# Fitting an antibody around a loop tryptophan

A tryptophan sits in a loop of the DUF4237 domain-containing protein from Nakamurella antarctica, flanked by a proline and a phenylalanine. This protein is our target, and the binder is an antibody Fv. Every structure here is computed, and every effect on binding is a judgement of a predicted interface, not a measurement.

Target: MFMFRKTKTSSSQFDRLGEDTGRFFYPKGEQLRMRSLPPDAASRPYRTYESTDAPLPEGYSLAQSVIAPWFAQPGGGTQFMVIGPEGYEAQILDLIDAGYLRHV

Starting design: VH: EVQLVESGGGLVQPGGSLRLSCAASGFKLFPYFDHWVRQAPGKGLEWVAGILADEGWLYYADSVKGRFTISADTSKNTAYLQMNSLRAEDTAVYYCARQNFLVNSGLEYWGQGTLVTVSS VL: DIQMTQSPSSLSASVGDRVTITCRASQDILKSLAWYQQKPGKAPKLLISWASSLQSGVPSRFSGSGSGTDFTLTISSLQPEDFATYYCQQSYSESLTFGQGTKVEIK

Modelled complex:
């Protein structure tokens, strides 16, 4: 099954536990147990984002998927993953730099 | 044709150090957990360490914590295992393996293994 | 750590036999269980993910079942090339653990 697509979700606000250099972000307020995050996630910086009307940067897309169980957590939540051009490591920071996402 | 190739094994005295490498080729950029799994002669499989470089998540078996360090260079599609303070019980074939993080598959891809012998 | 206990440790069987290997987890791991085959001198080969999902290229005589704490690998009609050691492995927690292995010998 394709887990890759440009998202059109109704959510316009997102969050994560971690720096902007990561690839994964979540609908704001999604239960932590549904995210299958590692035990030390709560000690990481809490970041919140808002989507804008700006387009994704050229060659970028988002994948949306249902979170698998990991780290003794059930998963089942929604995650978004930044996908960059072939051969390029993609980060949330790239979406912020392009204006697609902004901190809130 | 995807491939994982370990290197860096050899003979070392107790207390010594070795650095293992796991070069991945034919893989697209994707969130894989990179793992090291070892097997002592005539024994079963023992997980050693894992890394999800995308997020900086690192995990170690208790038997190696504080002595081994896993790392990755995503620009070279290569994972590393720095092994310090080696002991006789660390003698094993060391495999690297890759796991699809998104679906939490089993370890789909394995290298051929590299032998580490810790002996006086 | 989540402990994985396989049974039996070894078995002998004839070509054509139905072989069953069990794996028990020390806690609920949902379906986050994989099965591997390893032949002497070779790296392990993934047979099954998610307790029951057969990997591409693996013969259909292999099947897996279970969830929670009790899991089973079945070989419906043992073939000579199935002589190997089989391992279960959980990936539910951050520390992966393997069962101790089951050696299958062909009579």
């Amino acid at each position: 099954m394709f887990m890759f697509r440009k998202t059109k979700t109704s959510s316009s606000q997102f969050d994560r536990l971690g720096e902007d250099t990561g690839r994964f972000f979540y609908p704001k307020g999604e239960q932590l147990r549904m995210r299958s995050l590692p035990p030390d996630a709560a000690s990481r910086p809490y970041r919140t984002y808002e989507s804008t009307d700006a387009p994704l940067p050229e060659g970028y897309s988002l994948a949306q998927s249902v979170i698998a169980p990991w780290f003794a957590q059930p998963g089942g939540g929604t995650q978004f993953m930044v996908i960059g051009p072939e051969g390029y490591e993609a980060q949330i920071l790239d979406l912020i730099d392009a204006g697609y996402l902004r901190h809130v | 044709e995807v491939q994982l190739v370990e290197s860096g094994g050899g003979l070392v005295q107790p207390g010594g150090s070795l650095r293992l490498s796991c070069a991945a080729s034919g893989f697209k950029l994707f969130p894989y957990f990179d793992h090291w799994v070892r097997q002592a002669p005539g024994k079963g499989l023992e997980w050693v360490a894992g890394i999800l470089a995308d997020e900086g998540w690192l995990y170690y078996a208790d038997s190696v914590k504080g002595r081994f360090t896993i790392s990755a260079d995503t620009s070279k599609n290569t994972a590393y295992l720095q092994m310090n303070s080696l002991r006789a019980e660390d003698t094993a074939v060391y495999y690297c393996a890759r796991q699809n993080f998104l679906v939490n598959s089993g370890l789909e891809y394995w290298g051929q293994g590299t032998l580490v012998t810790v002996s006086s | 750590d989540i402990q994985m206990t396989q049974s039996p440790s070894s078995l002998s069987a004839s070509v054509g036999d139905r072989v069953t290997i069990t794996c028990r987890a020390s806690q609920d791991i949902l379906k986050s269980l994989a099965w591997y085959q390893q032949k002497p001198g070779k790296a392990p080969k993934l047979l099954i993910s998610w307790a029951s999902s057969l990997q591409s290229g693996v013969p259909s005589r292999f099947s897996g079942s279970g969830s929670g704490t009790d899991f089973t690998l079945t070989i419906s009609s043992l073939q000579p090339e199935d002589f190997a050691t089989y391992y279960c492995q959980q990936s539910y927690s951050e520390s992966l653990t393997f069962g101790q292995g089951t050696k299958v010998e062909i009579k």

Numbering runs sequentially along each chain. Antibody residues are labelled heavy or light; all others belong to the target. Each round mutates the template, the best design so far.

## Round 1

After heavy Glu55→Phe + heavy Phe101→Leu + heavy Val103→Leu + heavy Asn104→Pro, the antibody is predicted to hold the target far more loosely than the starting template does.

Heavy Glu55 originally forms a salt bridge with Arg16, heavy Phe101 lies against Phe24 and Trp70, and heavy Asn104 hydrogen-bonds to the Pro69 backbone. The variant cannot be placed reliably, so no single mutation can be blamed. All are dropped.

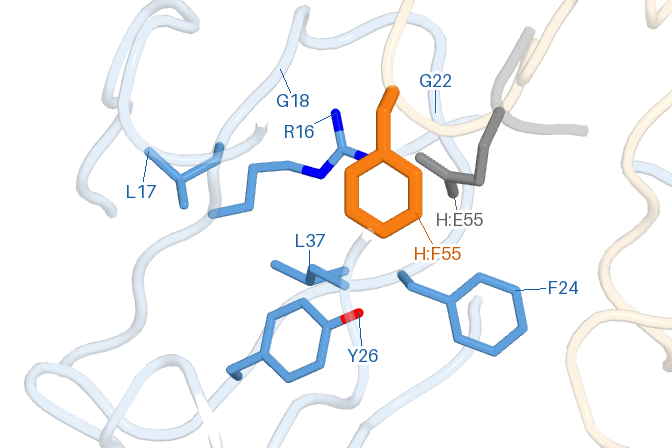
Heavy Glu55→Phe near target Arg16 and Phe24, with the old side chain gray, the new one orange and target residues blue. Only one of the repeated predictions is pictured each time, with dashes for its possible hydrogen bonds; the description keeps to bonds found in a majority of the models.

## Round 2

With heavy Tyr59→Asp + heavy Asn104→Gly + light Leu30→Ile + light Ser93→Arg, binding is expected to be much poorer.

The mutations remove the heavy Tyr59 ring from Pro38 and Phe71, and the heavy Asn104 side chain from Pro69 and Trp70. Either loss could matter, but the new pose is too uncertain to tell. The template stays.

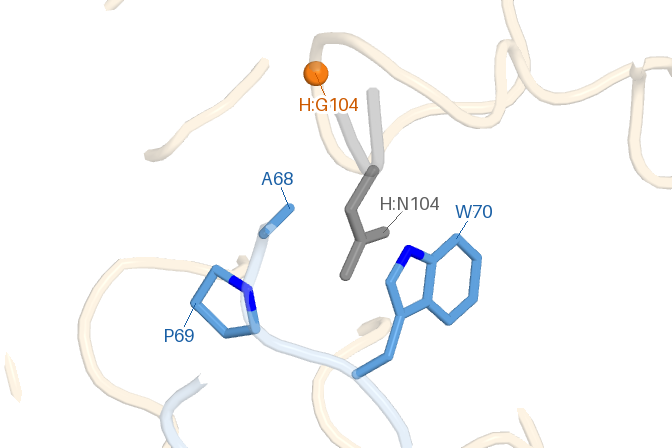
Heavy Asn104→Gly, laid onto the earlier design's pose, beside target Ala68, Pro69 and Trp70.

## Round 3

The computed outcome of heavy Leu29→Asn + heavy Trp57→Gly is a large loss of binding.

In the template, heavy Leu29 touches Gly87 and Tyr88, while heavy Trp57 covers Leu37, Pro38 and Phe71. Glycine offers that hydrophobic patch no side chain, a plausible cause, though no dependable pose emerges. Neither mutation is kept.

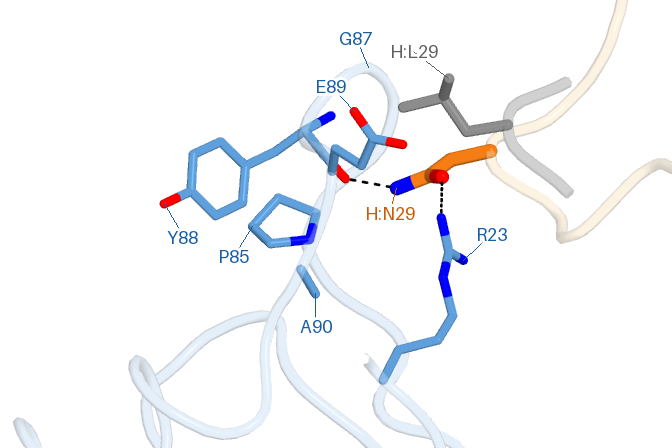
Heavy Leu29→Asn near target Gly87, Tyr88 and Glu89.

## Round 4

Predicted affinity for heavy Phe101→Tyr + heavy Leu102→Ile goes up sharply, and both enter the template.

Heavy Tyr101 preserves the packing against Phe24 and Trp70 and the backbone hydrogen bond to Trp70. Heavy Ile102 keeps Phe24 but trades Met3 and Met81 for Phe2. The added hydroxyl or the differently branched side chain may fit better, but these contacts do not explain so large a gain.

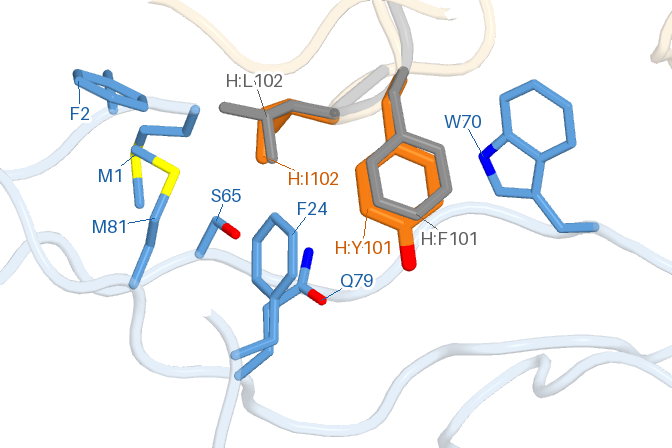
Heavy Leu102→Ile + heavy Phe101→Tyr among target Phe2, Phe24, Trp70 and Gln79.

## Round 5

Relative to the template, heavy Tyr59→Met + heavy Asn104→Gln leaves the modelled association about the same.

Heavy Met59 still meets Phe71 and also reaches Trp70. Heavy Gln104 gives up the hydrogen bond to Pro69 but rests against Ala68 and Trp70. New packing may offset the lost bond. Neither is carried forward.

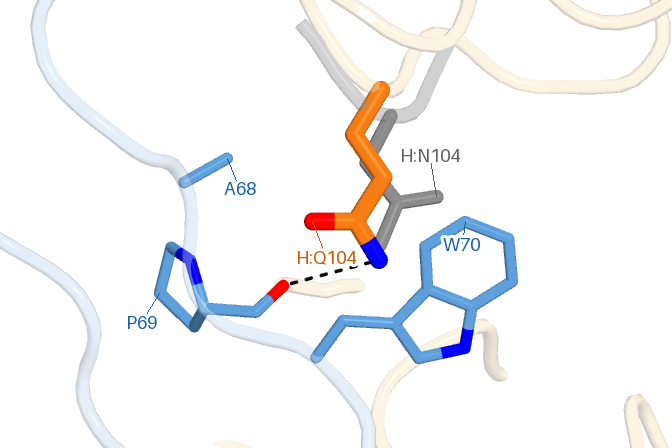
Heavy Asn104→Gln beside target Ala68, Pro69 and Trp70.

## Round 6

For heavy Pro31→Arg + heavy Asn104→Gly, the computed call is much worse.

Heavy Arg31 gains a salt bridge with Glu89 but abandons the proline's contacts with Phe24 and Met81. Heavy Gly104 makes no lasting contact. The new charge pair apparently cannot repay these losses, and the template stands.

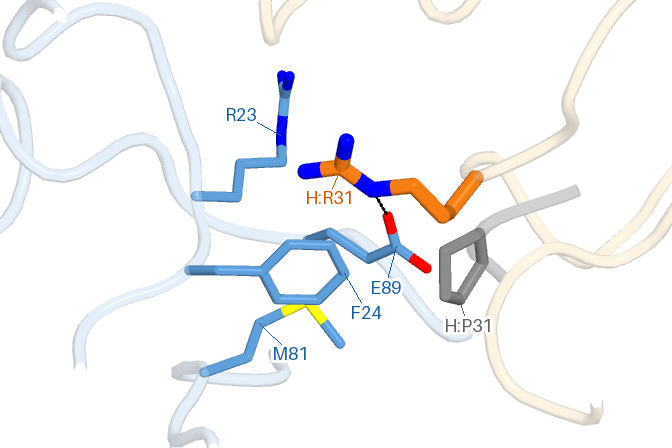
Heavy Pro31→Arg among target Arg23, Phe24, Met81 and Glu89.

## Round 7

After light Ser32→Val, the antibody is predicted to grip more tightly than the template does.

The serine only grazes Pro69, whereas valine packs against it. A small hydrophobic side chain probably suits the proline's carbon ring better than a hydroxyl does. Light Tyr92 also picks up Gln73. This mutation comes alone, so it earns the credit and joins the template.

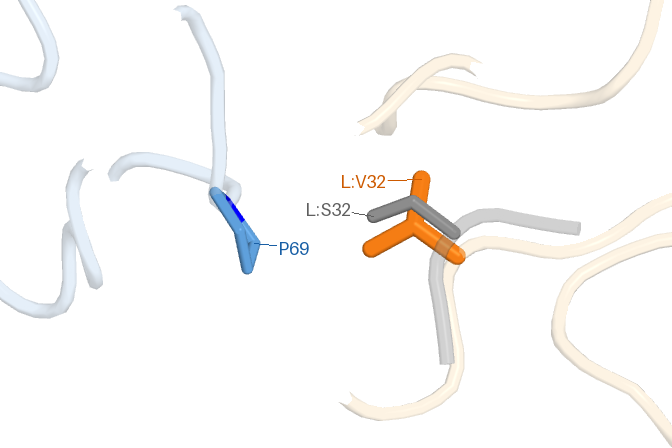
Light Ser32→Val beside target Pro69.

## Round 8

With heavy Pro31→Leu + heavy Tyr59→Phe + heavy Tyr101→Leu + light Tyr92→Leu, binding is expected to be far poorer.

Heavy Leu101 loses Trp70, along with a hydrogen bond to Gln79 that the tyrosine makes in the current template. Heavy Leu31 loses Phe24 and light Leu92 loses Gln73, while heavy Phe59 keeps its partners. Thinner coverage of the target's aromatic rings is a likely cause. The set is discarded.

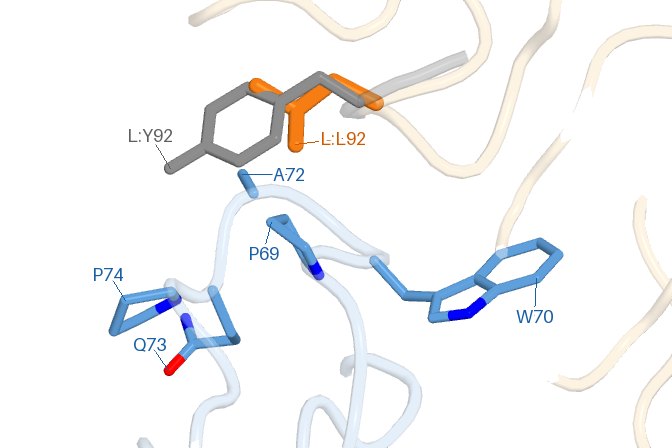
Light Tyr92→Leu near target Pro69, Ala72 and Gln73.

## Round 9

The predicted outcome of heavy Gly56→Ser + light Leu30→His + light Ser91→Thr + light Tyr92→Phe is essentially no change.

Heavy Ser56 makes a backbone hydrogen bond to Arg44, while light His30 lets go of Pro69. Light Phe92 retains the ring's packing and the backbone bonds with Phe71 and Ala72, suggesting the hydroxyl is dispensable. The template is unchanged.

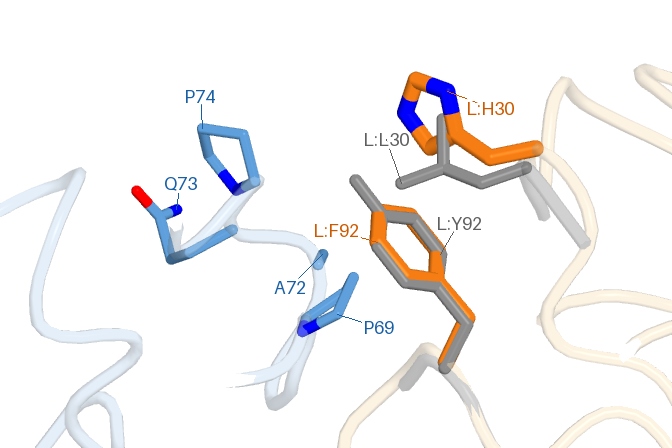
Light Tyr92→Phe + light Leu30→His near target Pro69, Ala72 and Gln73.

## Round 10

Predicted affinity for light Tyr92→Phe + light Leu96→Phe stays about level.

Light Phe96 reaches Trp70, where leucine makes no consistent contact, and light Phe92 sheds the hydroxyl's bond to the Ala72 backbone. The effects may be small or may cancel. The pair is not adopted in this round.

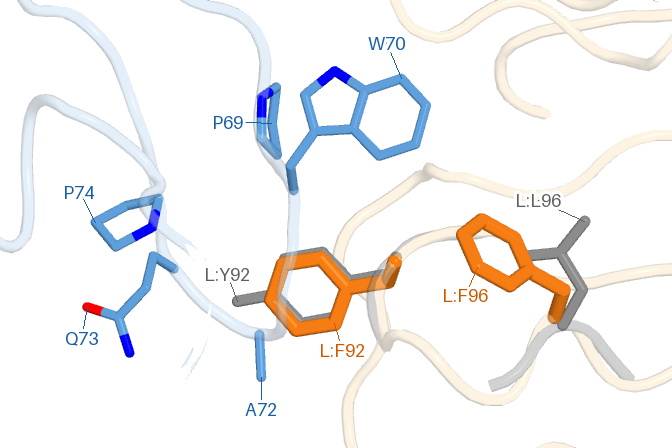
Light Tyr92→Phe + light Leu96→Phe beside target Pro69, Trp70 and Ala72.

## Round 11

Relative to the template, heavy Leu29→Asn + heavy Asn100→Val + heavy Tyr101→Phe + heavy Ile102→Pro greatly weakens the modelled association.

Heavy Phe101 still touches Phe24 and Trp70, but the hydrogen bonds to Gln79 and Trp70 disappear. Heavy Pro102 finds contacts with Phe4 and Trp70, yet its rigid backbone may distort CDR-H3. Heavy Phe33 also slips off Trp70. Nothing is kept.

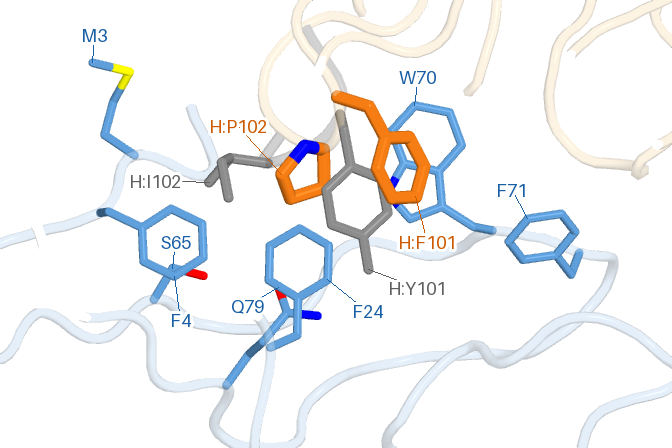
Heavy Ile102→Pro + heavy Tyr101→Phe among target Phe4, Phe24, Trp70 and Gln79.

## Round 12

For light Leu96→Phe alone, the computed call is no real difference.

The larger side chain again bridges the gap to Trp70, showing that an added contact need not improve a prediction. The template remains as it is.

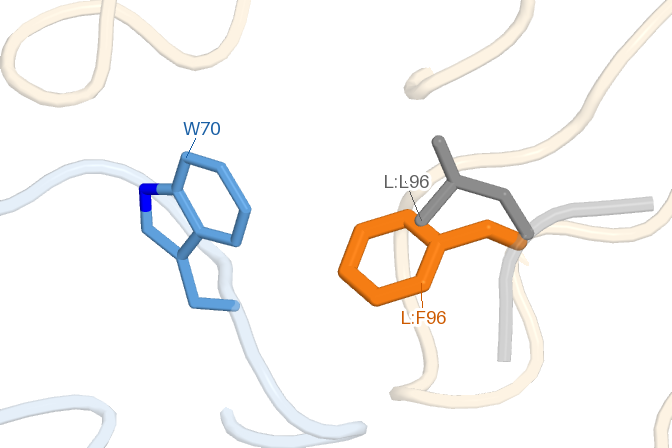
Light Leu96→Phe beside target Trp70.

## Round 13

After heavy Trp57→Gly, the predicted hold is far looser than the template's.

Packing against Leu37, Pro38 and Phe71 vanishes, and nearby heavy Glu55 loses its backbone bond to Arg44. The indole probably both covers the patch and steadies CDR-H2. This mutation, which is rejected, could by itself account for round 3.

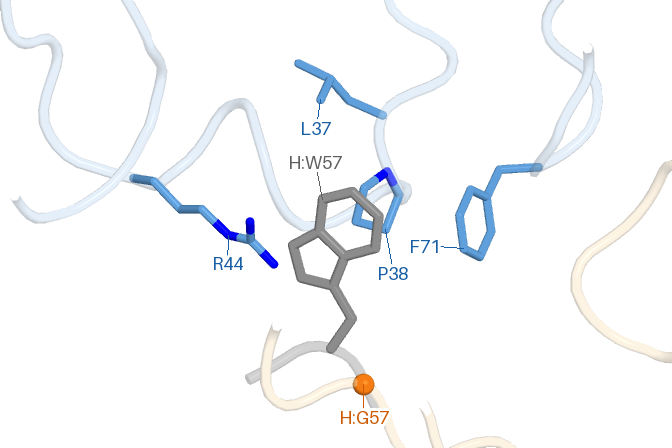
Heavy Trp57→Gly near target Leu37, Pro38, Arg44 and Phe71.

## Round 14

With heavy Leu29→Ser + heavy Tyr59→Val + light Tyr92→Phe + light Leu96→Phe, binding is expected to be better, and all four join the template.

Heavy Ser29 exchanges packing against Tyr88 and Glu89 for a hydrogen bond to Arg23 and a backbone bond to Glu86. Heavy Val59 leaves Pro38 and only brushes Phe71. The light pair behaves as in round 10, where it is neutral, so the gain probably involves the heavy mutations, alone or in combination with it.

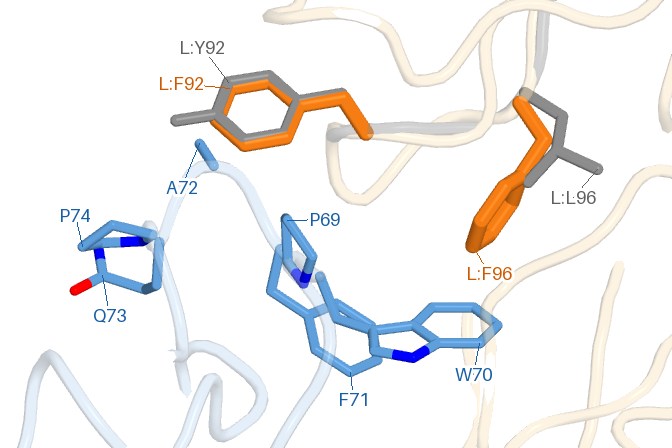
Light Tyr92→Phe + light Leu96→Phe near target Pro69, Trp70, Phe71 and Ala72.

## Round 15

The modelled outcome of heavy Glu55→Trp + heavy Asn104→Tyr + light Phe92→Met + light Ser93→Leu is a steep loss.

Heavy Trp55 packs widely but forfeits the Arg16 salt bridge and the hydrogen bonds to the Arg23 and Phe24 backbone. Light Met92 loses Pro69, Gln73 and its backbone bonds, while heavy Tyr104 keeps its bond to Pro69. Bulk seems a poor substitute for matched polar partners. The template stays.

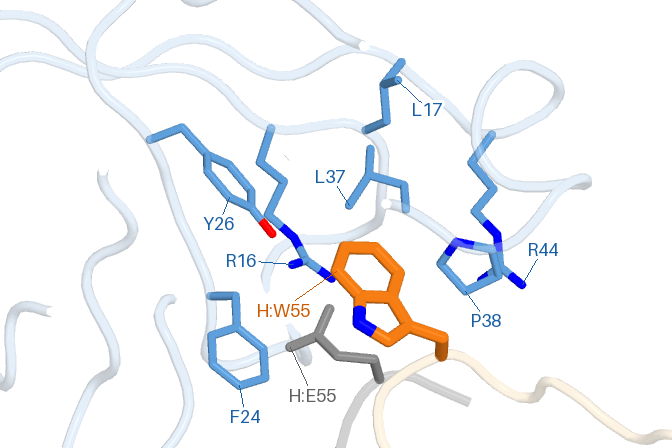
Heavy Glu55→Trp among target Arg16, Phe24, Tyr26 and Arg44.

## Round 16

Predicted affinity for heavy Gln99→Met + heavy Asn104→Val goes down.

Heavy Met99 touches Trp70 as glutamine does. Heavy Val104 loses both that ring and the Pro69 hydrogen bond, making it the likelier cause. Neither is retained.

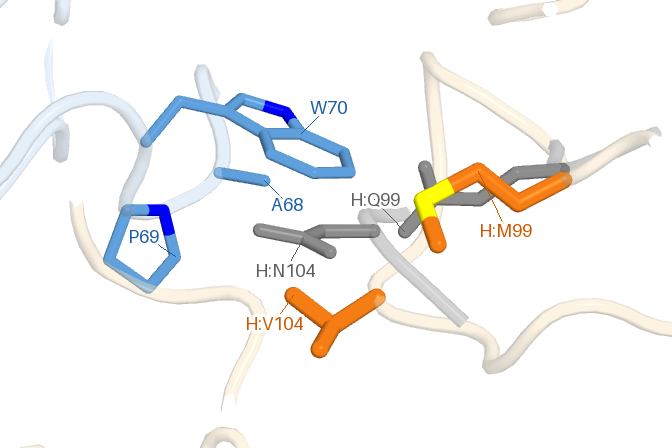
Heavy Asn104→Val + heavy Gln99→Met beside target Ala68, Pro69 and Trp70.

## What this target wants

The best design comes from round 14 and is predicted to bind far better than the start. It combines the mutations of rounds 4, 7 and 14.

Final design: VH: EVQLVESGGGLVQPGGSLRLSCAASGFKSFPYFDHWVRQAPGKGLEWVAGILADEGWLVYADSVKGRFTISADTSKNTAYLQMNSLRAEDTAVYYCARQNYIVNSGLEYWGQGTLVTVSS VL: DIQMTQSPSSLSASVGDRVTITCRASQDILKVLAWYQQKPGKAPKLLISWASSLQSGVPSRFSGSGSGTDFTLTISSLQPEDFATYYCQQSFSESFTFGQGTKVEIK

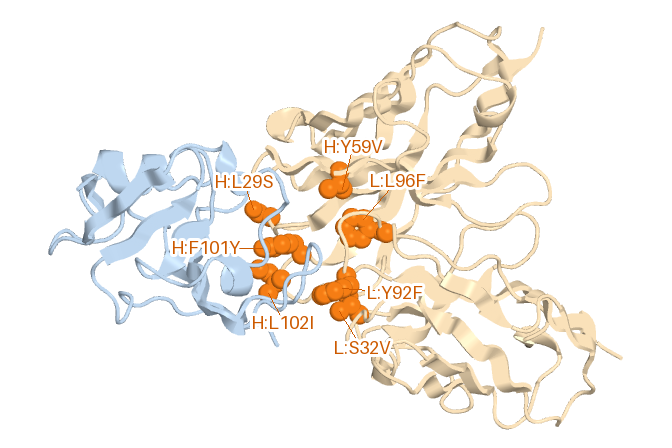
The final complex, target pale blue and antibody pale orange, with side chains that differ from the start as orange spheres.

The predictions favor enclosing the target's Pro69, Trp70 and Phe71 with rings and compact hydrophobic groups. The clearest evidence supports a large aromatic at heavy 57 and valine at light 32. Heavy Tyr101 and heavy Ile102 are favored as a pair over Phe24, and light 92 accepts tyrosine or phenylalanine.

Around that core, they favor polar partners: glutamate at heavy 55 for Arg16, an amide at heavy 104 beside Trp70, and perhaps serine at heavy 29 for Arg23. Heavy 59 and light 96 appear more forgiving.

Avoid glycine at heavy 57. On the weaker evidence of combined mutations, also avoid aromatics at heavy 55, leucine at heavy 101, proline at heavy 102 or 104, glycine or valine at heavy 104, and replacing heavy Pro31.